Designing a minibinder against peptide deformylase

The binder covered a surface built mostly from strands, with bordering loops and a short stretch of helix, on peptide deformylase from the Parcubacteria group. This surface was rich in lysine and arginine, whose side chains offer both a positive tip and a nonpolar stem.

The target sequence, possibly one domain of the protein, was: MKKILQKENSILRKVAQEVPIKEIGSAKIKKIIKEMTEALANEPEGVALAAPQIGYGLRLFIVAKHKLSQEENPLAGGEFLIFINPKILKTSQKKVFLKEGCLSLTGIYKEIWRKEKALIEAYDENGKKFRRGASGLLAEIIQHEVDHLNGILFIDKK

The starting binder, 86 residues long, was: MFSDVSLSGMSAEELLAELERFDRALAAMPDSDEEKIEANARFFDFMVAIDDVEDPAERRAVARALERIARKYGGRLPVHFEYREQ

Predicted structure:
């Protein structure tokens, strides 16, 4: 099982690379996703994980479905939402002030402003493109995890 | 095919009427990835438009209509929408 890297690790400050479209659904990418799901499942407080947090400089993050509200419909099935090559297309003007933590910043919490709603576009684990509108916790997760893919940590936010 | 009429500044009554049109478009939607992608984008426009409805009871009514649509078309319209009571 892969260790979750802490804030000092330089990979967390790099811009992650896109997964080539032809490689989505490959054994290589499926293995990385499996390692991510195992690492996240081993963390009782964890809600989501970006690939750089376990040492892969790829634009990929996952979300534990059971940590989200009952109103959410699963996109890809299984226990996790999978977002490959994600892009935030739109956000609400409305913001919320939220207390955030991160598995890579153990014991550190900070209240920050996030957009209350976000529309994300990504590929699922089978290479299928999708869009998903989110509010609440998932909207926060989307912004947090896309920041990870850009080398941005929540402690950078005001 | 989904309407691209701007929802910005619409009243609750106007939004509910647009939601009825959206429901009909979803019922007629072919089972294709492109249509699902556009449907999710339009659904998001409604999610944001709710923020402009000032009256709490009216805002709640629009939000519930959105929730009903999300449940009705859930397999083709996967969204994460949380209505929070004010």

The binder's second helix lay across the strands, while its loop residues His80 and Glu82 hydrogen-bonded with target Ser135. Each candidate was made from the working design, meaning the best design up to that point. All structures and binding outcomes here were computed predictions, and none was measured in an experiment.

F44M against the working design gave the working design a large advantage in predicted binding. Phe44, in the binder's second helix, had nestled among target Lys90, Thr91, Lys117, Ala118 and Leu119. With methionine, the binder could not be placed reliably. A flexible chain, although nonpolar, apparently could not stand in for the flat ring.

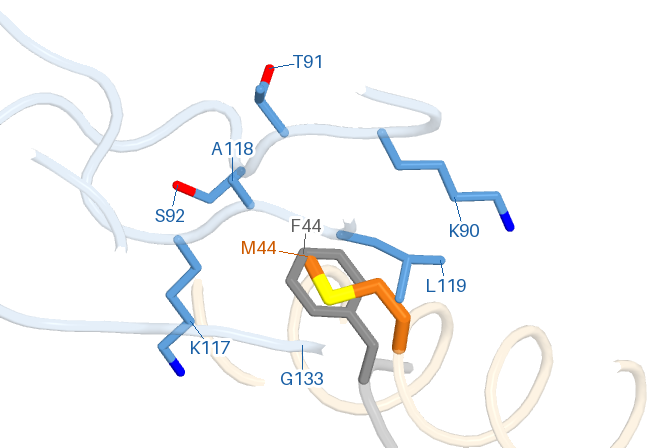
F44M, with the old side chain gray, the new one orange, and target residues including Lys90, Lys117 and Leu119 blue. The close-ups each come from a single predicted structure, whose polar contacts are dashed; the text follows the consensus of the predictions, so the two can differ.

As I read the prediction, G74L was a loss for binding. Neither residue at this binder loop position kept a contact with the target, though binder Asp51 stopped resting against target Lys94. The loop may have needed glycine's backbone freedom, but the contacts did not settle the cause.

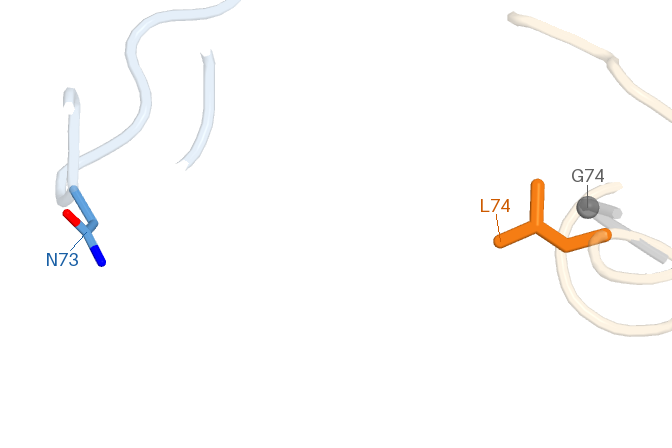
G74L, shown with target Asn73.

With K36E, the binder was predicted to hold the target more avidly. Lys36 of the second helix had sat near target Lys128, positive beside positive. Glutamate formed a salt bridge there instead, probably turning repulsion into attraction. This candidate became the working design.

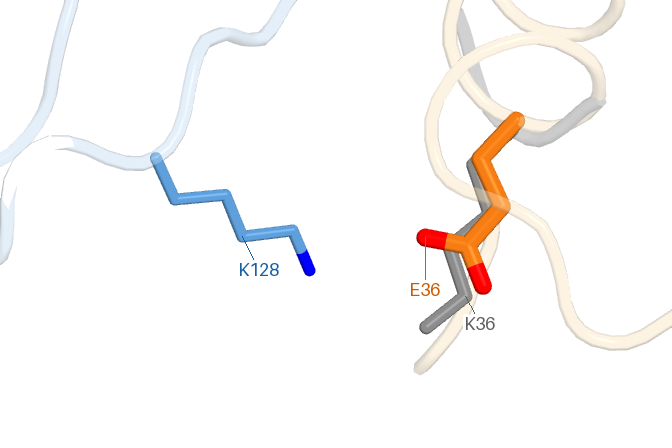
K36E, shown with target Lys128.

Set against the working design, F44Q fell far behind in modelled binding. The ring's contacts around target Ala118 and Leu119 gave way to an uncertain placement of the whole binder. A polar amide was presumably a poor match for that largely nonpolar patch.

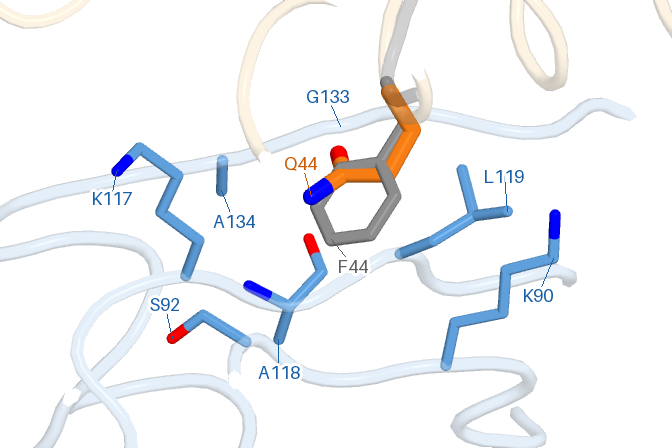
F44Q overlaid on the earlier design's pose, with target Lys90, Lys117 and Leu119.

I counted D33P, N40E and F44M together as a large predicted loss. Binder Asp33 had leaned on target Lys128, and binder Asn40 on target Arg131, but now no dependable complex emerged. F44M had already done this alone, so the effects of its two companions could not be read.

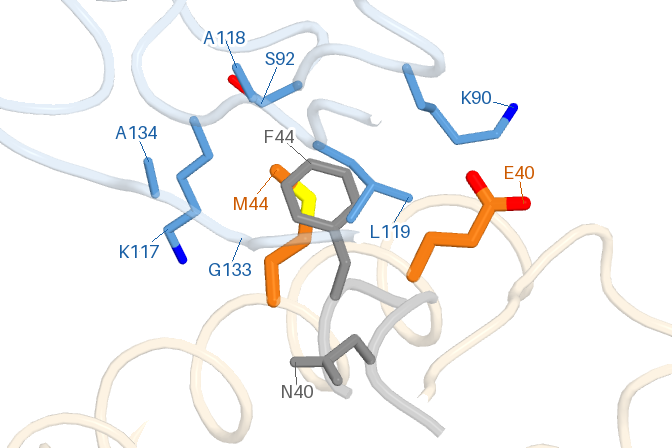
F44M and N40E, shown with target Lys90, Lys117 and Leu119.

With A41T, the binder was expected to bind more tightly. Ala41 of the second helix had only grazed target Leu119 and Arg131. Threonine added a hydroxyl group and made a hydrogen bond to that arginine, the likely source of the gain. The change was carried forward alongside K36E.

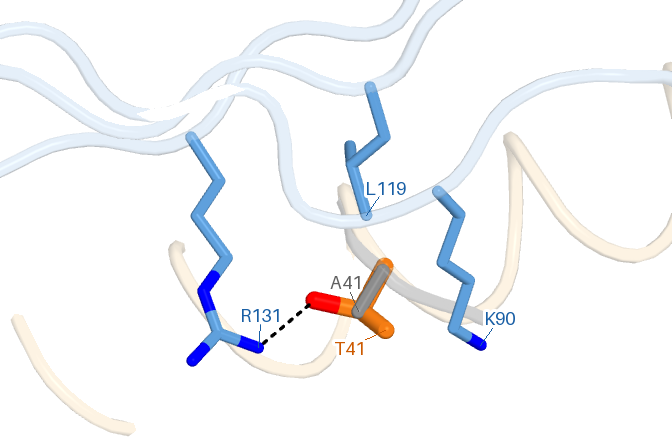
A41T, shown with target Lys90, Leu119 and Arg131.

F44Y, D51E and F81L versus the working design ended, by prediction, heavily in the working design's favor. Binder Tyr44 lay against target Arg132, away from the phenylalanine's site. Binder Glu51 lacked the aspartate's salt bridge to target Lys117, and binder Leu81 lost a faint touch on target Lys117 and Ser135. Contacts from binder Asp33 and Val48 also disappeared. The tyrosine hydroxyl may not have fitted the old site, but no change was isolated.

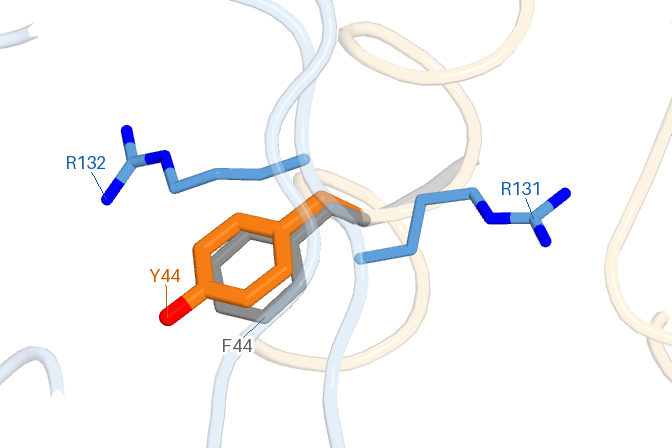
F44Y with the old binder overlaid on the new pose, alongside target Arg131 and Arg132.

In my reading, D33R, T41I and P78E amounted to a large loss in computed binding. Binder Arg33 put a positive charge by target Lys128, which lost its salt bridges to binder positions 33 and 36. Binder Ile41 touched target Arg131 but could not keep threonine's hydrogen bond. In the binder's loop, Glu78 replaced proline's backbone hydrogen bond to target Arg132 with a salt bridge, seemingly too little compensation.

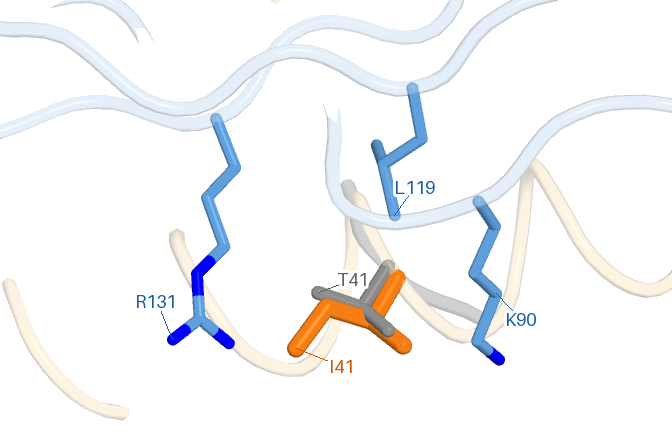
T41I, shown with target Lys90, Leu119 and Arg131.

With D33E, I37L and E67L, the binder was predicted to bind more avidly. Binder Glu33 gave up the salt bridge to target Lys128, while binder Leu37 kept isoleucine's contacts with target Lys129, Phe130 and Arg131. In the third helix, Leu67 reached target Glu72, where glutamate had made no lasting contact and might have been repelled. Binder Thr41 also settled against target Leu119, and binder His80 gained a hydrogen bond to the backbone of target Ser69 while leaving Ala134. The credit could not be divided, and all three changes entered the working design.

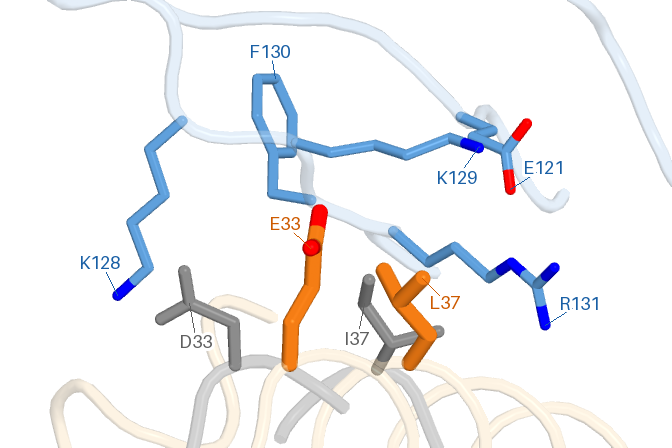
I37L and D33E, shown with target Lys128, Lys129, Phe130 and Arg131.

Between D51Q and the working design, the predicted advantage went to the working design. Asp51 of the second helix had rested on target Lys94 and paired with target Lys117, despite the like charge of nearby Glu116. Neutral glutamine only brushed these three, and binder Val48 came off target Ser92. The salt bridge seemed worth more than relief from the repulsion.

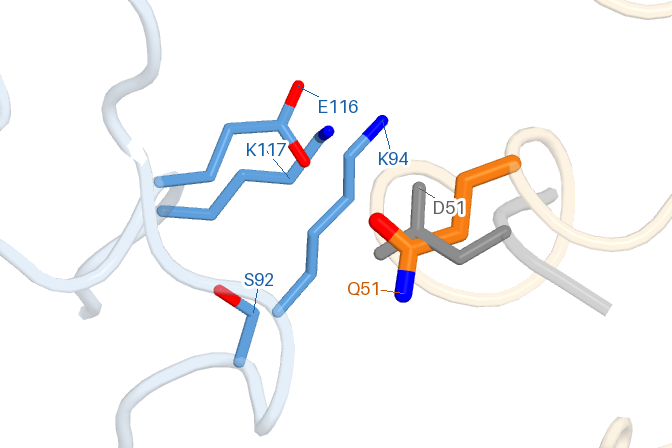
D51Q, shown with target Ser92, Lys94, Glu116 and Lys117.

I took D51W to be a large loss for modelled binding. Tryptophan scarcely reached target Lys94 and Lys117, and both the salt bridge and the contact with target Ser92 were again missing. Bulk in such charged surroundings probably compounded the loss of the negative charge.

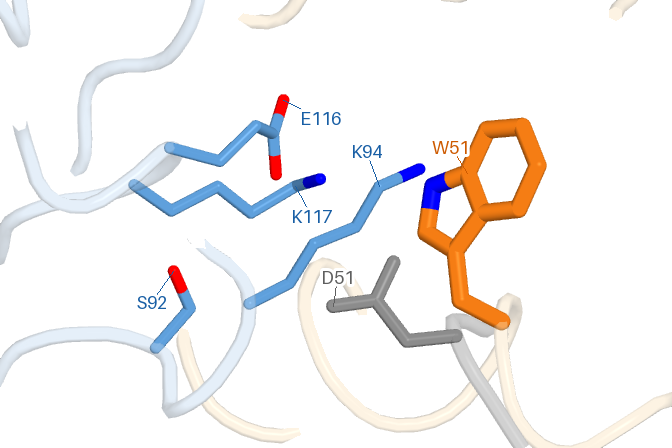
D51W, shown with target Ser92, Lys94, Glu116 and Lys117.

With P78K, the binder was expected to bind about as before. This loop position exchanged its backbone hydrogen bond to target Arg132 for contact with target Phe130, while bringing a like charge near target Lys128. Other contacts came and went, including the loss of binder Leu67's hold on target Glu72. These shifts may have cancelled out, and proline was kept.

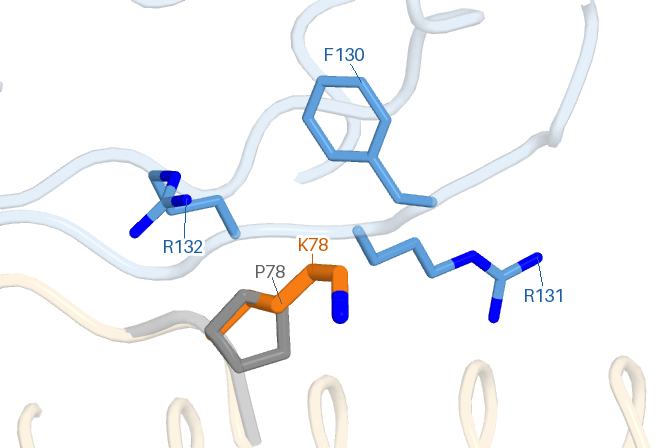
P78K, shown with target Phe130, Arg131 and Arg132.

F44T against the working design came out behind in predicted binding. Threonine retained the ring's contacts with target Lys90 and Leu119 but not those with Thr91, Lys117 and Ala118. New hydrogen bonds from binder Glu33, Asn40 and Met47 may have softened the loss. It fared less badly than methionine or glutamine, although those had been tried in earlier working designs.

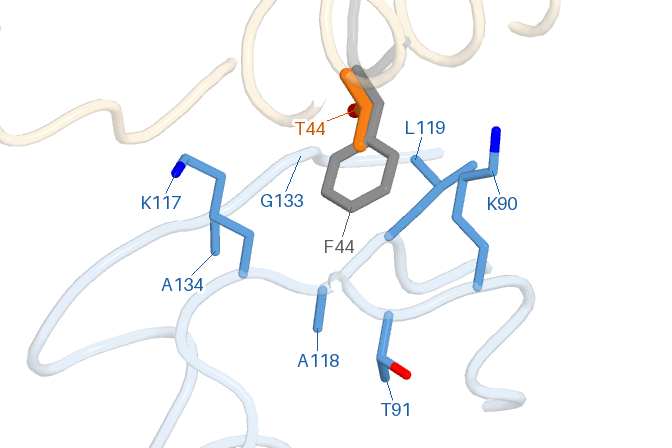
F44T, shown with target Lys90, Thr91, Lys117, Ala118 and Leu119.

The way I saw it, R84Q was a non-event for predicted binding. Arg84, in a binder loop, had only skimmed target Glu71, and glutamine found no regular partner. Binder His80 lost its bond to target Ser69, as it had with P78K, suggesting that this bond mattered little. The change was not kept.

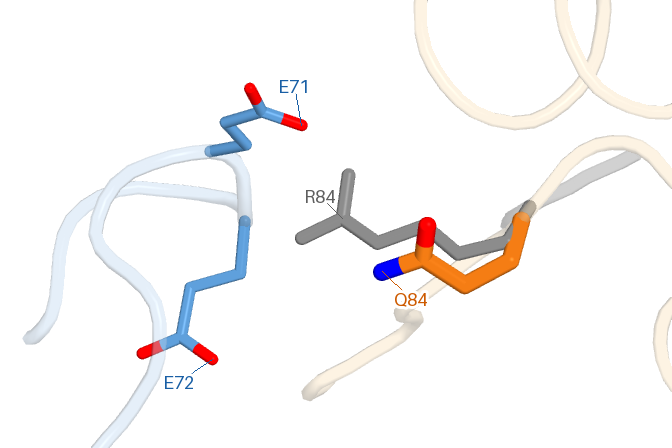
R84Q, shown with target Glu71 and Glu72.

With F44N, the binder was predicted to bind far less avidly. As with glutamine, it had no reliable position on the target. The short polar amide presumably could not cover the patch between target Lys90 and Lys117 as the ring had.

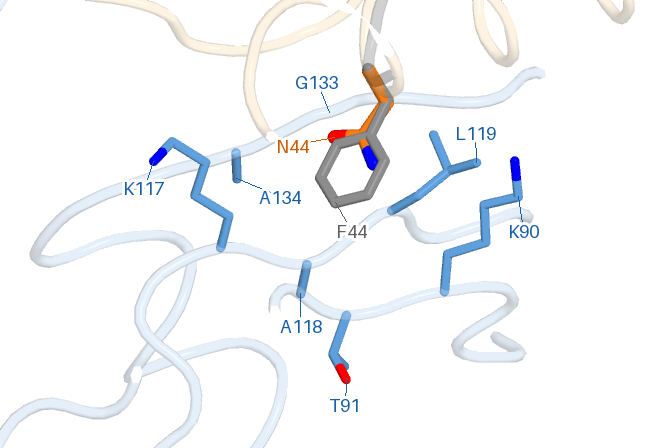
F44N overlaid on the earlier design's pose, with target Lys90, Lys117 and Leu119.

E38Y, M47Q and L67S versus the working design left the working design far ahead in computed binding. Binder Tyr38 lost a marginal contact with target Arg131. Binder Met47 had lain against target Lys117, Gly133 and Ala134, whereas glutamine only grazed the lysine, and binder Ser67 no longer reached target Glu72. The binder also shifted, losing contacts with target Ser92, Lys94 and Arg132. Making two nonpolar contact residues polar was a plausible cause, though neither change was tested alone.

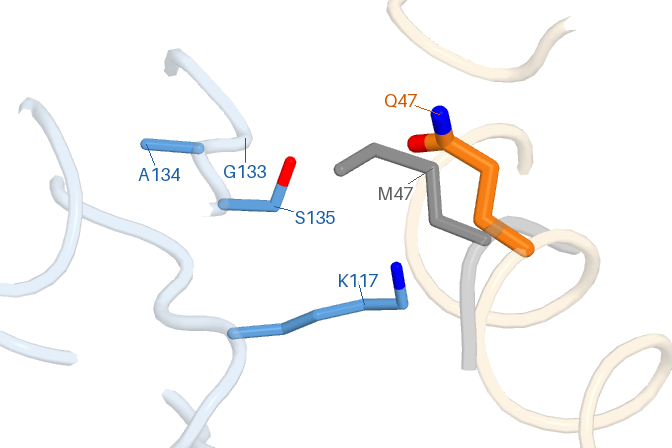
M47Q, shown with target Lys117, Gly133, Ala134 and Ser135.

I read D51A as a loss for predicted binding. Alanine kept none of the aspartate's contacts, and binder Val48 again left target Ser92. Like glutamine and tryptophan, it suggested that the salt bridge to target Lys117 helped to hold down this part of the helix.

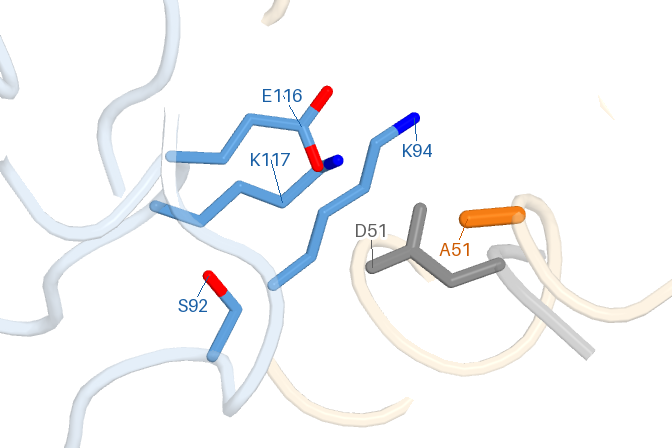
D51A, shown with target Ser92, Lys94, Glu116 and Lys117.

The best design overall carried D33E, K36E, I37L, A41T and E67L. It was predicted to bind far better than the starting binder, with a confidently modelled interface.

Its sequence was: MFSDVSLSGMSAEELLAELERFDRALAAMPDSEEEELEANTRFFDFMVAIDDVEDPAERRAVARALLRIARKYGGRLPVHFEYREQ

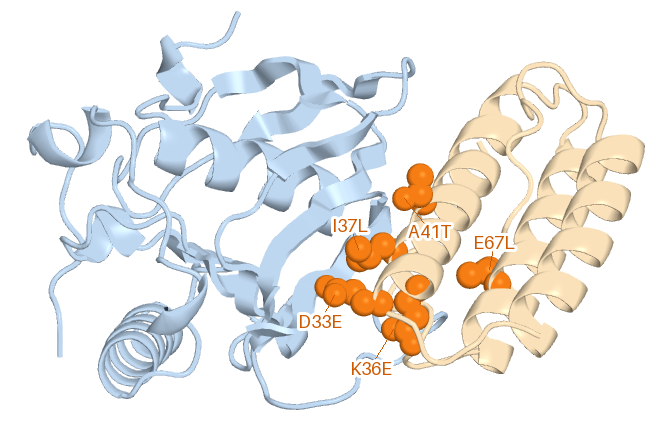
The whole final complex, with the target pale blue, the binder pale orange, and side chains that differ from the start as orange spheres.

For this target, the predictions favored a binder helix with a nonpolar middle and acidic side chains facing the target's lysines. Binder Phe44 outperformed every replacement tried, with Leu37, Met47 and Val48 making contacts along the same helix. Binder Glu36, Asp45 and Asp51 paired with target Lys128, Lys90 and Lys117 respectively, and a small hydroxyl side chain at binder position 41 suited target Arg131. Beyond that helix, binder Leu67 met target Glu72, while binder His80 and Glu82 supplied backbone hydrogen bonds, although these two, like Asp45 and Val48, were never varied. The predictions disfavored replacing binder Phe44, removing the charge at position 51, putting leucine in place of Gly74, and pointing a positive helix residue at target Lys128. Less certainly, because the evidence came from combined changes, they also disfavored polar side chains at binder positions 47 and 67.